# Reading an antibody interface on an SCP-2 family protein

An aspartate sits in a loop just ahead of a largely nonpolar helix in our target, an SCP-2 sterol transfer family protein from Actinocorallia. The binder, an antibody Fv, meets that aspartate with its light chain (LC) and covers much of the helix with its heavy chain (HC).

Target sequence: MAKHAFLSAAWLDAVDALRPEWPEPPAELAGLLINLIVKGGPDGDVQVHTNSGVVARGLDASATTTVTVPFEVAERLYVKNDPSLVMTAIMSGDLTIEGDSAQVMALIGVQGEPTAEQLAFQRKIQDLTA

Starting design: VH: QVQLQESGPGLVKPSETLSLTCTVSGFSNGAYLYHWVRQAPGKGLEWLGVINSREITFYNTPFTSRLTISVDTSKNQFSLKLSSVTAADTAVYYCARVDFLADVHWGQGTLVTVSS VL: EIVLTQSPDFQSVTPKEKVTITCRASQSIKKVLHWYQQKPDQSPKLLIKHASTLLSGIPSRFSGSGSGTDFTLTINSLEAEDAATYYCQQTKNFPYTFGQGTKLEIK

Computed backbone of the complex, before any changes:
């Protein structure tokens, strides 16, 4: 199984290839739309959005909130997998929010144990990540 | 259908701790923010702080040393403690819940008087 | 901290008139400004989110506009029930802040 650098073009392609296996998103995220810009990744800047918990390439013009973060910060947040670190990054200025910070606060506050399907999918993403 | 209700003592002595609870009925898991806002008699609205369901908090600057906001999802409650109160803390205290689509539900407010 | 300054502090108005309330932010908040109505002895009620988006159930005589630092709430044909204090709020950056309020009274 090939492994790819986090947020590289190959990584994004591999994640997109898993689209048929994406689990049903949490119902509590229905309607949440946030753009994400990661600066300075292995293949340049990455532009994605999350819609109702489902990640897709590109920015969505309908989103009122865009989060911008340097790649090294995004990588640390991914590795640590701790939502409280998002708030720390906001306070330090490492993560900037254009738009409504309340949407970001709400997103990092989503609770509930992942389903077996969600855990299996997360493991697949980890397996393809270098 | 969501309803919020503040409860707690209406009279608090100076230097003591003001403690309020907000009970949310019709609660469901979701992406919510739980706010406390106060309003001194005849004055404007003052945001105190926020907590989300994973207990991540942010407090307004003047209150960072005196304010604690907590949430208990098993009881559908979130709470406020404000220590070392003075007469300047006399106000109507409101709890509010906000979702990311900006639906906002407010409690009816409760007056807390700080007096000897 | 982002300071919101409303104008006017008070306005006495006649029914059916057009009313304009302004809110100026001390730095750009893009469109992350919300308008609340508070009637005496009541909780605040959200009217408009993100500068211009009218909440469901709010009469169409209310509208909002602006971006950056300058924002306006407009009531196109004032009704007696609109007598209230109006607050702007920003949620762009912590701490969240409210304007000082604008009180509308009916003549």
């Amino acid at each position: 199984m090939a492994k790819h650098a986090f947020l590289s073009a190959a990584w994004l392609d591999a994640v997109d290839a898993l689209r048929p296996e994406w689990p049903e998103p949490p119902a509590e995220l229905a309607g949440l739309l946030i753009n994400l810009i990661v600066k300075g990744g292995p293949d340049g800047d990455v532009q994605v959005h999350t819609n109702s918990g489902v990640v897709a390439r590109g920015l969505d013009a309908s989103a009122t909130t865009t989060v911008t973060v340097p790649f090294e910060v995004a990588e640390r947040l991914y590795v640590k997998n701790d939502p409280s670190l998002v708030m720390t990054a906001i306070m330090s200025g490492d993560l900037t929010i254009e738009g409504d910070s309340a949407q970001v606060m709400a997103l990092i506050g989503v609770q509930g144990e992942p389903t077996a399907e969600q855990l299996a999918f997360q493991r697949k993403i980890q397996d393809l990540t270098a | 259908q969501v309803q919020l209700q503040e409860s707690g003592p209406g009279l608090v002595k100076p230097s003591e701790t003001l403690s309020l609870t907000c009970t949310v009925s019709g609660f469901s898991n979701g992406a919510y923010l739980y706010h406390w806002v106060r309003q001194a008699p005849g004055k404007g609205l003052e945001w105190l702080g926020v907590i989300n369901s994973r207990e991540i908090t942010f407090y307004n600057t003047p209150f960072t040393s005196r304010l604690t906001i907590s949430v208990d999802t098993s009881k559908n409650q979130f709470s406020l403690k404000l220590s070392s109160v003075t007469a300047a803390d006399t106000a109507v205290y409101y709890c509010a819940r906000v979702d990311f689509l900006a639906d906002v539900h407010w409690g009816q407010g409760t007056l807390v008087t700080v007096s000897s | 901290e982002i300071v919101l300054t409303q104008s006017p502090d008070f306005q006495s108005v006649t029914p059916k008139e057009k009313v304009t309330i302004t809110c100026r932010a001390s730095q750009s908040i893009k469109k992350v400004l919300h308008w609340y109505q508070q009637k005496p002895d009541q909780s605040p009620k959200l009217l408009i989110k993100h500068a211009s988006t009218l909440l469901s159930g709010i009469p169409s005589r209310f509208s909002g506009s602006g971006s950056g630092t300058d924002f306006t709430l407009t009531i196109n044909s004032l009704e007696a029930e609109d007598a209230a204090t109006y607050y702007c709020q920003q949620t762009k950056n912590f701490p969240y802040t409210f304007g000082q309020g604008t009180k509308l009274e009916i003549k």

All structures here are modelled, and each effect on binding comes from a computed interface score rather than an experiment. Numbering runs sequentially along each chain, not by an antibody scheme. Binder residues carry HC or LC, and all others belong to the target. Each step is compared with the working design, the best variant up to that point.

## Around the start of the target helix

Step 1. HC N52 hydrogen-bonds to the backbone of target M105 and rests against G109, while LC V32 lies on target G99 and D100. What follows from HC N52A with LC V32Q?

Result: Predicted affinity falls, and the starting design stays. No reliable pose emerges, so the new contacts are unknown. Alanine cannot make the asparagine's side-chain hydrogen bond, and glutamine is longer and more polar than valine; either could be costly.

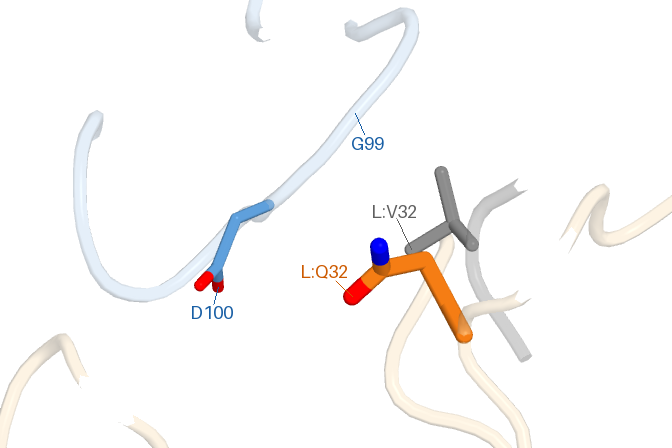
LC V32Q beside target G99 and D100, with the old side chain in gray, the new one in orange and target residues in blue. Only one of the repeated predictions is pictured each time, with dashes for its possible hydrogen bonds; the text counts only contacts that most of the models share.

Step 2. HC L101 touches target G31, and LC V32 covers G99 and D100. How does HC L101F with LC V32N compare?

Result: It is inferior by the score and is set aside. Its placement on the target is uncertain. The ring may crowd the loop around G31, or asparagine may be a poor substitute for valine's nonpolar surface.

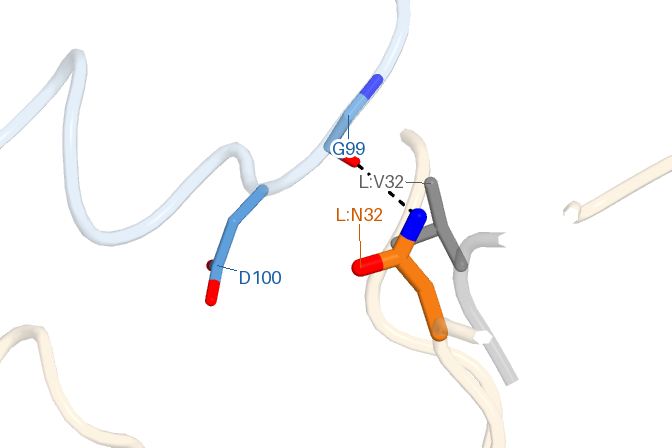
LC V32N next to target G99 and D100.

Step 3. LC Y96 hydrogen-bonds to target S101 and the backbone of A102, where the helix begins. What happens when LC Y96F removes its hydroxyl?

Result: The substitution is predicted to boost binding and enters the working design. Phenylalanine packs against A102, and contacts shift elsewhere: HC V50 reaches M105, while HC F100 gains A106. A buried hydroxyl must give up its bonds to water, and this one may not have repaid that cost.

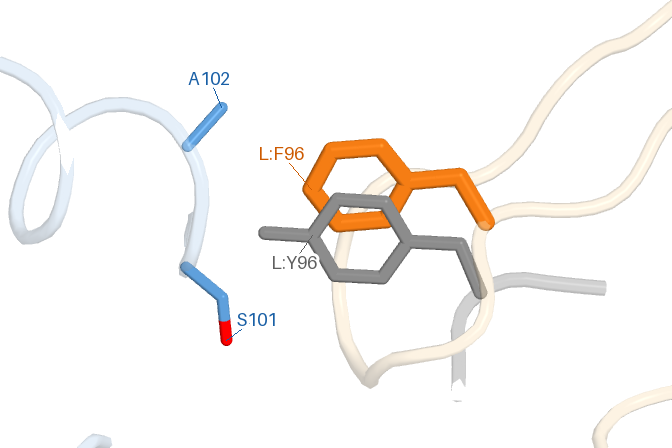
LC Y96F with target S101 and A102.

## The CDR1 and CDR2 loops

Step 4. HC G30 only grazes target E28. HC R54 lies against P83, G109 and Q111 and hydrogen-bonds to the V110 backbone. What do HC G30D and HC R54K do together?

Result: Predicted affinity falls, so neither is kept. The aspartate still only brushes E28. Lysine loses P83 and bonds to the Q111 backbone instead. Arginine's broad tip may fit this loop better, and an added negative charge near E28 may also be unwelcome.

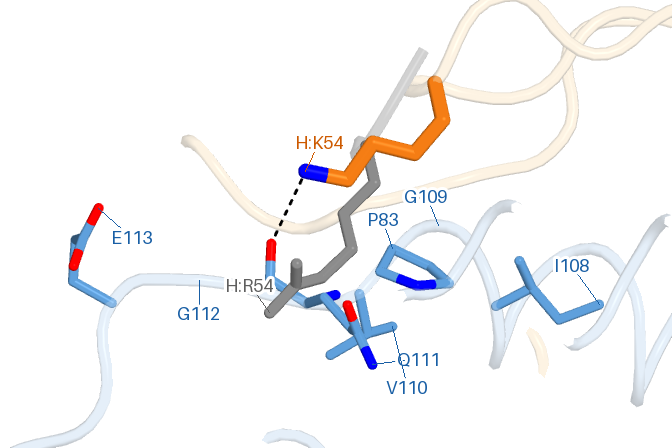
HC R54K among target P83, G109, V110 and Q111.

Step 5. HC L33 sits on the helix face formed by target A102, M105 and A106, and LC V32 meets G99 and D100. What is the effect of HC L33F with LC V32N?

Result: The pair is predicted to diminish binding sharply and is dropped. There is no dependable pose to inspect. A rigid ring may not fit where leucine meets the helix, but the asparagine, shared with step 2, could also be responsible.

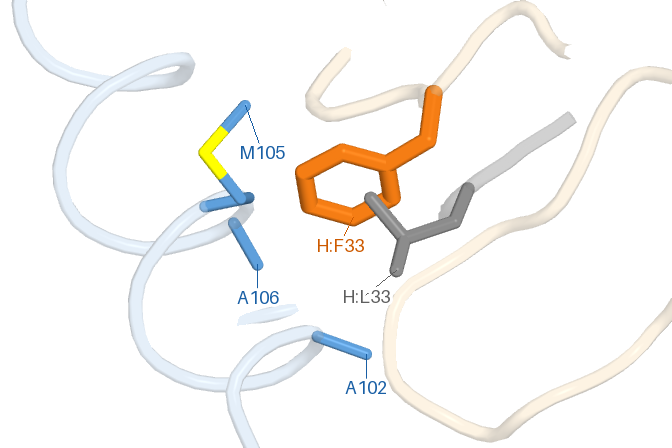
HC L33F facing target A102, M105 and A106.

Step 6. LC H50 hydrogen-bonds to target D100 and touches T64, while LC V32 contacts G99 and D100. How do LC V32H and LC H50Q fare?

Result: The variant is far inferior by the score, and the working design stands. The modelled complex is too uncertain to give contacts. Both substitutions alter neighbors of D100, so a disturbed fit around that aspartate is a reasonable guess.

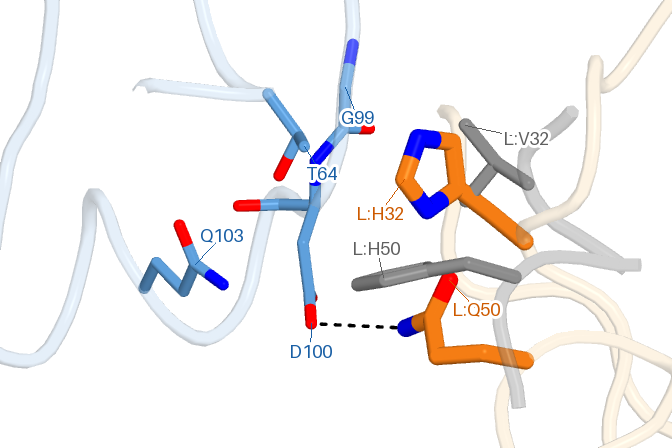
LC V32H and LC H50Q near target T64, G99, D100 and Q103.

## The CDR3 loops and their neighbors

Step 7. LC K92 leans on target G99 and hydrogen-bonds through its backbone to S101. What does LC K92Y change?

Result: Predicted affinity is about level, and lysine stays. Tyrosine preserves those contacts and also touches E98. The added contact apparently brings little, and the backbone bond does not require a particular side chain.

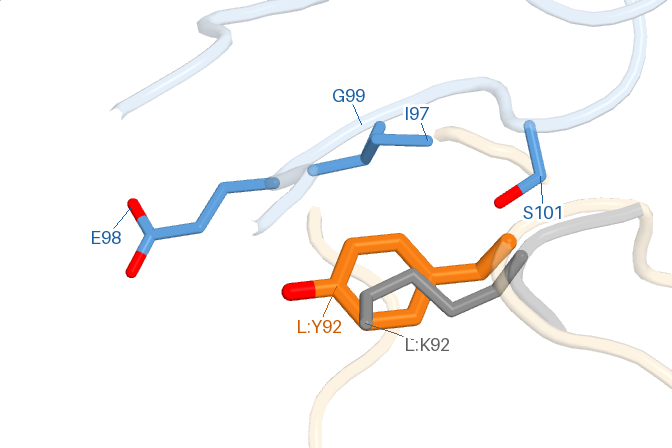
LC K92Y alongside target E98, G99 and S101.

Step 8. HC V98 has no lasting contact with the target, and LC K92 still engages G99 and S101. What comes of HC V98S with LC K92Q?

Result: Predicted affinity rises, and both are carried forward. Serine likewise makes no steady contact, and glutamine keeps the backbone bond to S101 while leaving G99. Among other shifts, LC F94 gains target M87. These contacts do not explain the improvement or show which substitution supplies it.

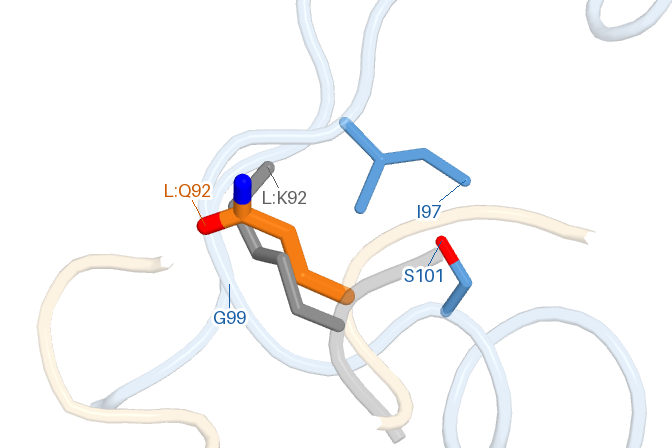
LC K92Q with target I97, G99 and S101.

Step 9. HC F100 contacts target E28, L29, L32 and Q103, and its backbone hydrogen-bonds to Q103. LC F96 rests on A102. What happens with HC F100A and LC F96L?

Result: The variant is far superior by the score and becomes the working design. Alanine retains only the backbone bond, and leucine just brushes A102. Elsewhere, some packing is lost, but HC Y32 gains E28, HC F58 gains M105, and HC R54 bonds to the I108 backbone. Removing bulk may let the surrounding loops settle better, though neither substitution can be credited alone.

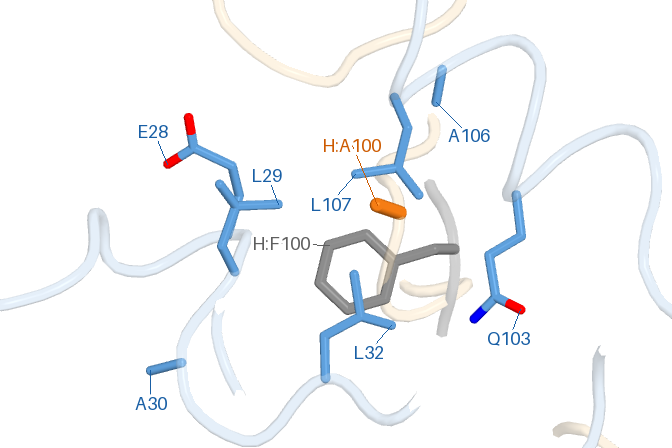
HC F100A amid target E28, L29, L32 and Q103.

Step 10. LC F94 spreads over target S101, A102 and M105, and LC V32 lies on G99 and D100. How does LC V32S with LC F94V compare?

Result: This pair is predicted to diminish binding and is not adopted. Serine touches only D100, and the new valine only M105. Both smaller side chains cover less of the target, so lost packing is a likely cause.

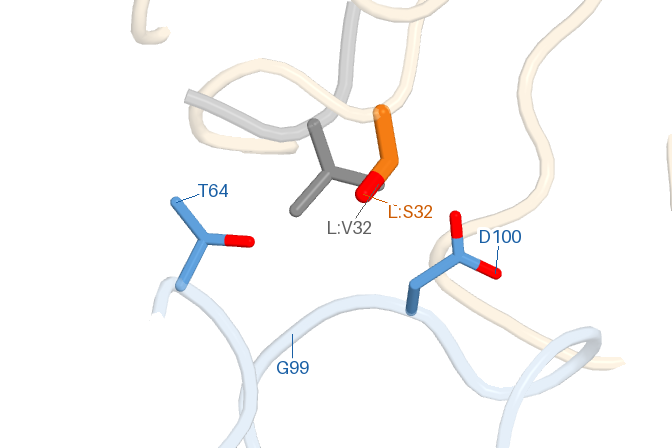
LC V32S near target T64, G99 and D100.

Step 11. LC T91 hydrogen-bonds to target D100, makes backbone-to-backbone bonds with S101 and A102, and packs against A102. What does LC T91W do?

Result: Predicted affinity falls, and threonine stays. Tryptophan keeps the S101 bond and the A102 packing but loses the hydrogen bonds to D100 and A102. A small hydroxyl-bearing residue probably serves the aspartate while letting the backbones approach closely.

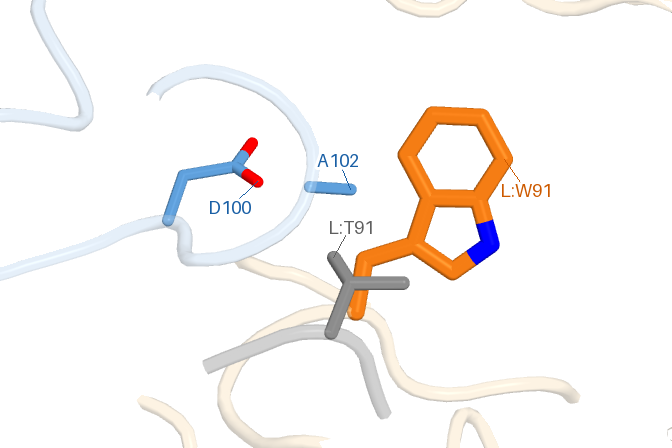
LC T91W beside target D100 and A102.

## The heavy chain from target E28 to Q111

Step 12. HC Y32 touches and hydrogen-bonds to target E28, and HC F58 lies against M105. What follows from HC Y32R with HC F58M?

Result: The two designs are comparable by the score, so the working design is unchanged. Arginine forms a salt bridge with E28, and methionine maintains the M105 contact. Each may simply fill its predecessor's role, although opposing effects could also cancel.

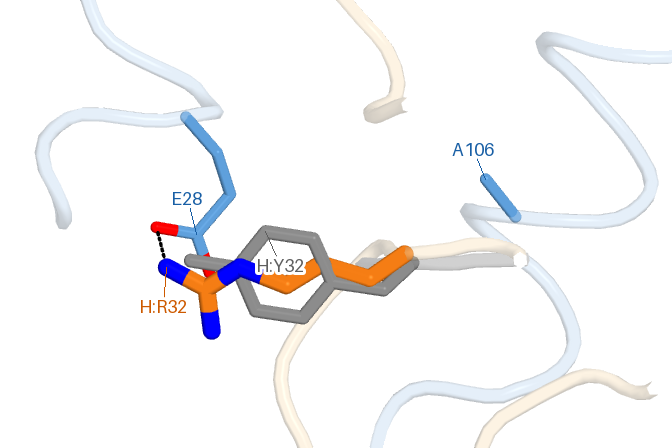
HC Y32R with target E28 and A106.

Step 13. HC A100 bonds through its backbone to target Q103, and HC A102 scarcely reaches target D100. What is the effect of HC A100F with HC A102Y?

Result: Predicted affinity falls steeply, and both alanines stay. Phenylalanine keeps the bond and contacts E28, L29, L32, Q103 and L107, while tyrosine finds no stable partner. However, HC Y32 loses its packing with E28, and HC L101 loses E28 and L32. Together with step 9, this suggests that bulk here displaces useful neighbors, though the tyrosine may share the blame.

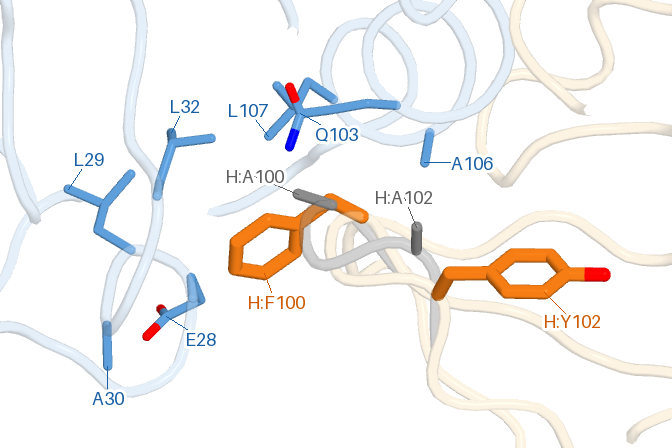
HC A100F and HC A102Y with target E28, L29, L32, Q103 and L107.

Step 14. HC N29 touches target Q111 and pairs with it backbone to backbone. LC V32 covers G99 and D100. How do HC N29Y and LC V32Q fare?

Result: They are predicted to diminish binding greatly and are discarded. Tyrosine preserves the Q111 contacts, whereas glutamine loses G99, and LC H50 no longer packs against T64. This points tentatively to LC position 32, where a polar replacement again accompanies a decline.

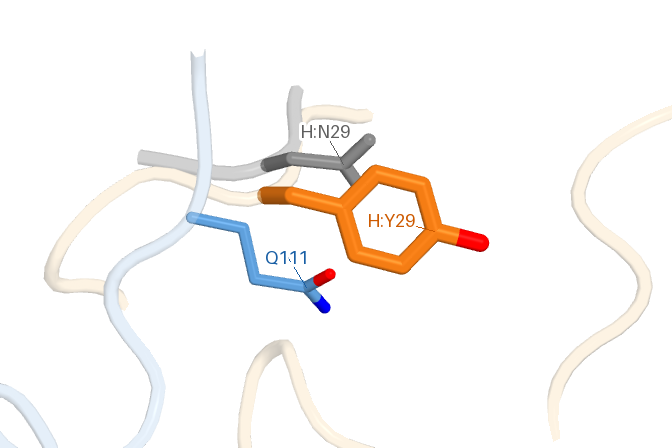
HC N29Y next to target Q111.

Step 15. HC A31 rests against target L107. What happens with HC A31Y?

Result: Predicted binding is essentially unchanged, and alanine is retained. Tyrosine reaches E28, L29 and V110 as well as L107, but HC N29 lets go of Q111 and HC Y32 loses its E28 packing. The gains and losses plausibly offset each other.

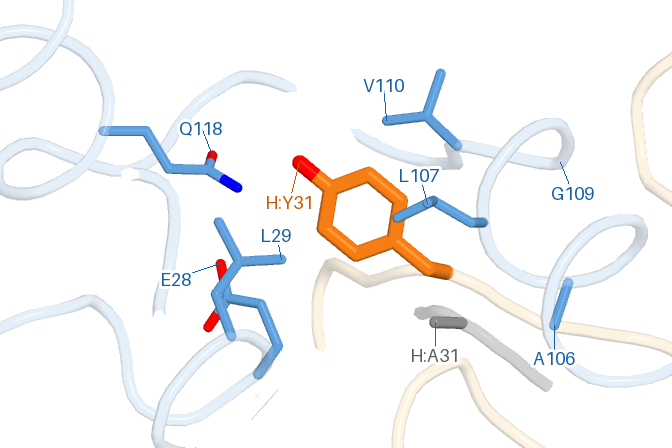
HC A31Y among target E28, L29, L107 and V110.

Step 16. The backbone of HC S53 hydrogen-bonds to target Q111, and HC F58 contacts M105. What do HC S53D and HC F58G do together?

Result: The variant is far inferior by the score and is not kept. Aspartate merely skims G109, and glycine hardly touches M87. Both original interactions disappear, as does the hold of HC N29 on Q111. A loosened Q111 loop, lost nonpolar packing or both could account for the drop.

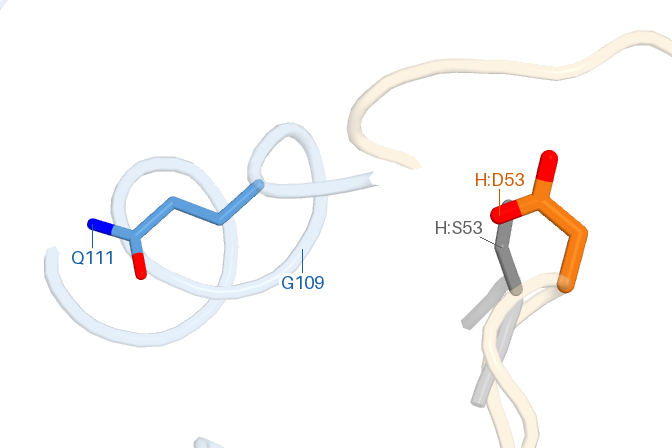
HC S53D near target G109 and Q111.

## The whole interface

The best design overall comes from step 9. It carries HC V98S, HC F100A, LC K92Q and LC Y96L, the last by way of phenylalanine. It is far superior to the start by the score, and its interface is modelled with confidence.

Final design: VH: QVQLQESGPGLVKPSETLSLTCTVSGFSNGAYLYHWVRQAPGKGLEWLGVINSREITFYNTPFTSRLTISVDTSKNQFSLKLSSVTAADTAVYYCARSDALADVHWGQGTLVTVSS VL: EIVLTQSPDFQSVTPKEKVTITCRASQSIKKVLHWYQQKPDQSPKLLIKHASTLLSGIPSRFSGSGSGTDFTLTINSLEAEDAATYYCQQTQNFPLTFGQGTKLEIK

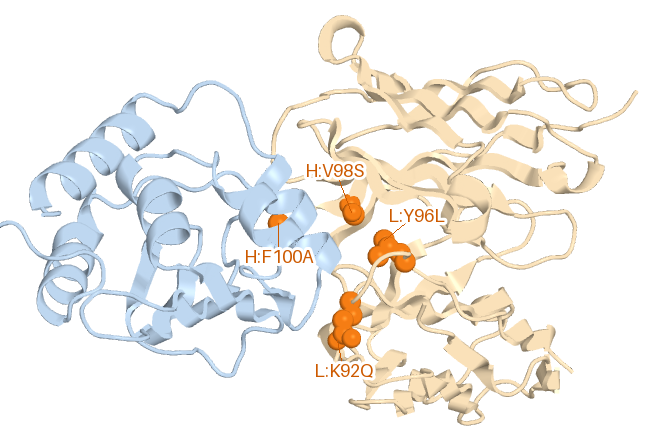
The final complex, with the target in pale blue, the binder in pale orange and side chains that differ from the start as orange spheres.

What does this target want from a binder? Around target G99 and D100, the predictions favor a small hydrogen-bonding residue at LC 91, alongside LC H50 and the compact, nonpolar LC V32. Every variant replacing that valine with something more polar is inferior by the score, although each carries a second substitution.

Along the helix, they favor hydrophobic side chains: leucine at HC 33, phenylalanine at LC 94, phenylalanine or methionine at HC 58, and a residue without tyrosine's hydroxyl at LC 96. From target M105 to Q111, they favor keeping the hydrogen bonds made by the side chains of HC N52 and HC R54 and the backbone of HC S53. Target E28 accepts tyrosine or arginine at HC 32.

The predictions argue against tryptophan at LC 91 and, less certainly because the substitutions are paired, against large rings at HC 100 and HC 102 or acidic residues at HC 30 and HC 53. Overall they favor a compact HC CDR3 and side chains that leave their neighbors' interactions intact over those that simply touch more of the target.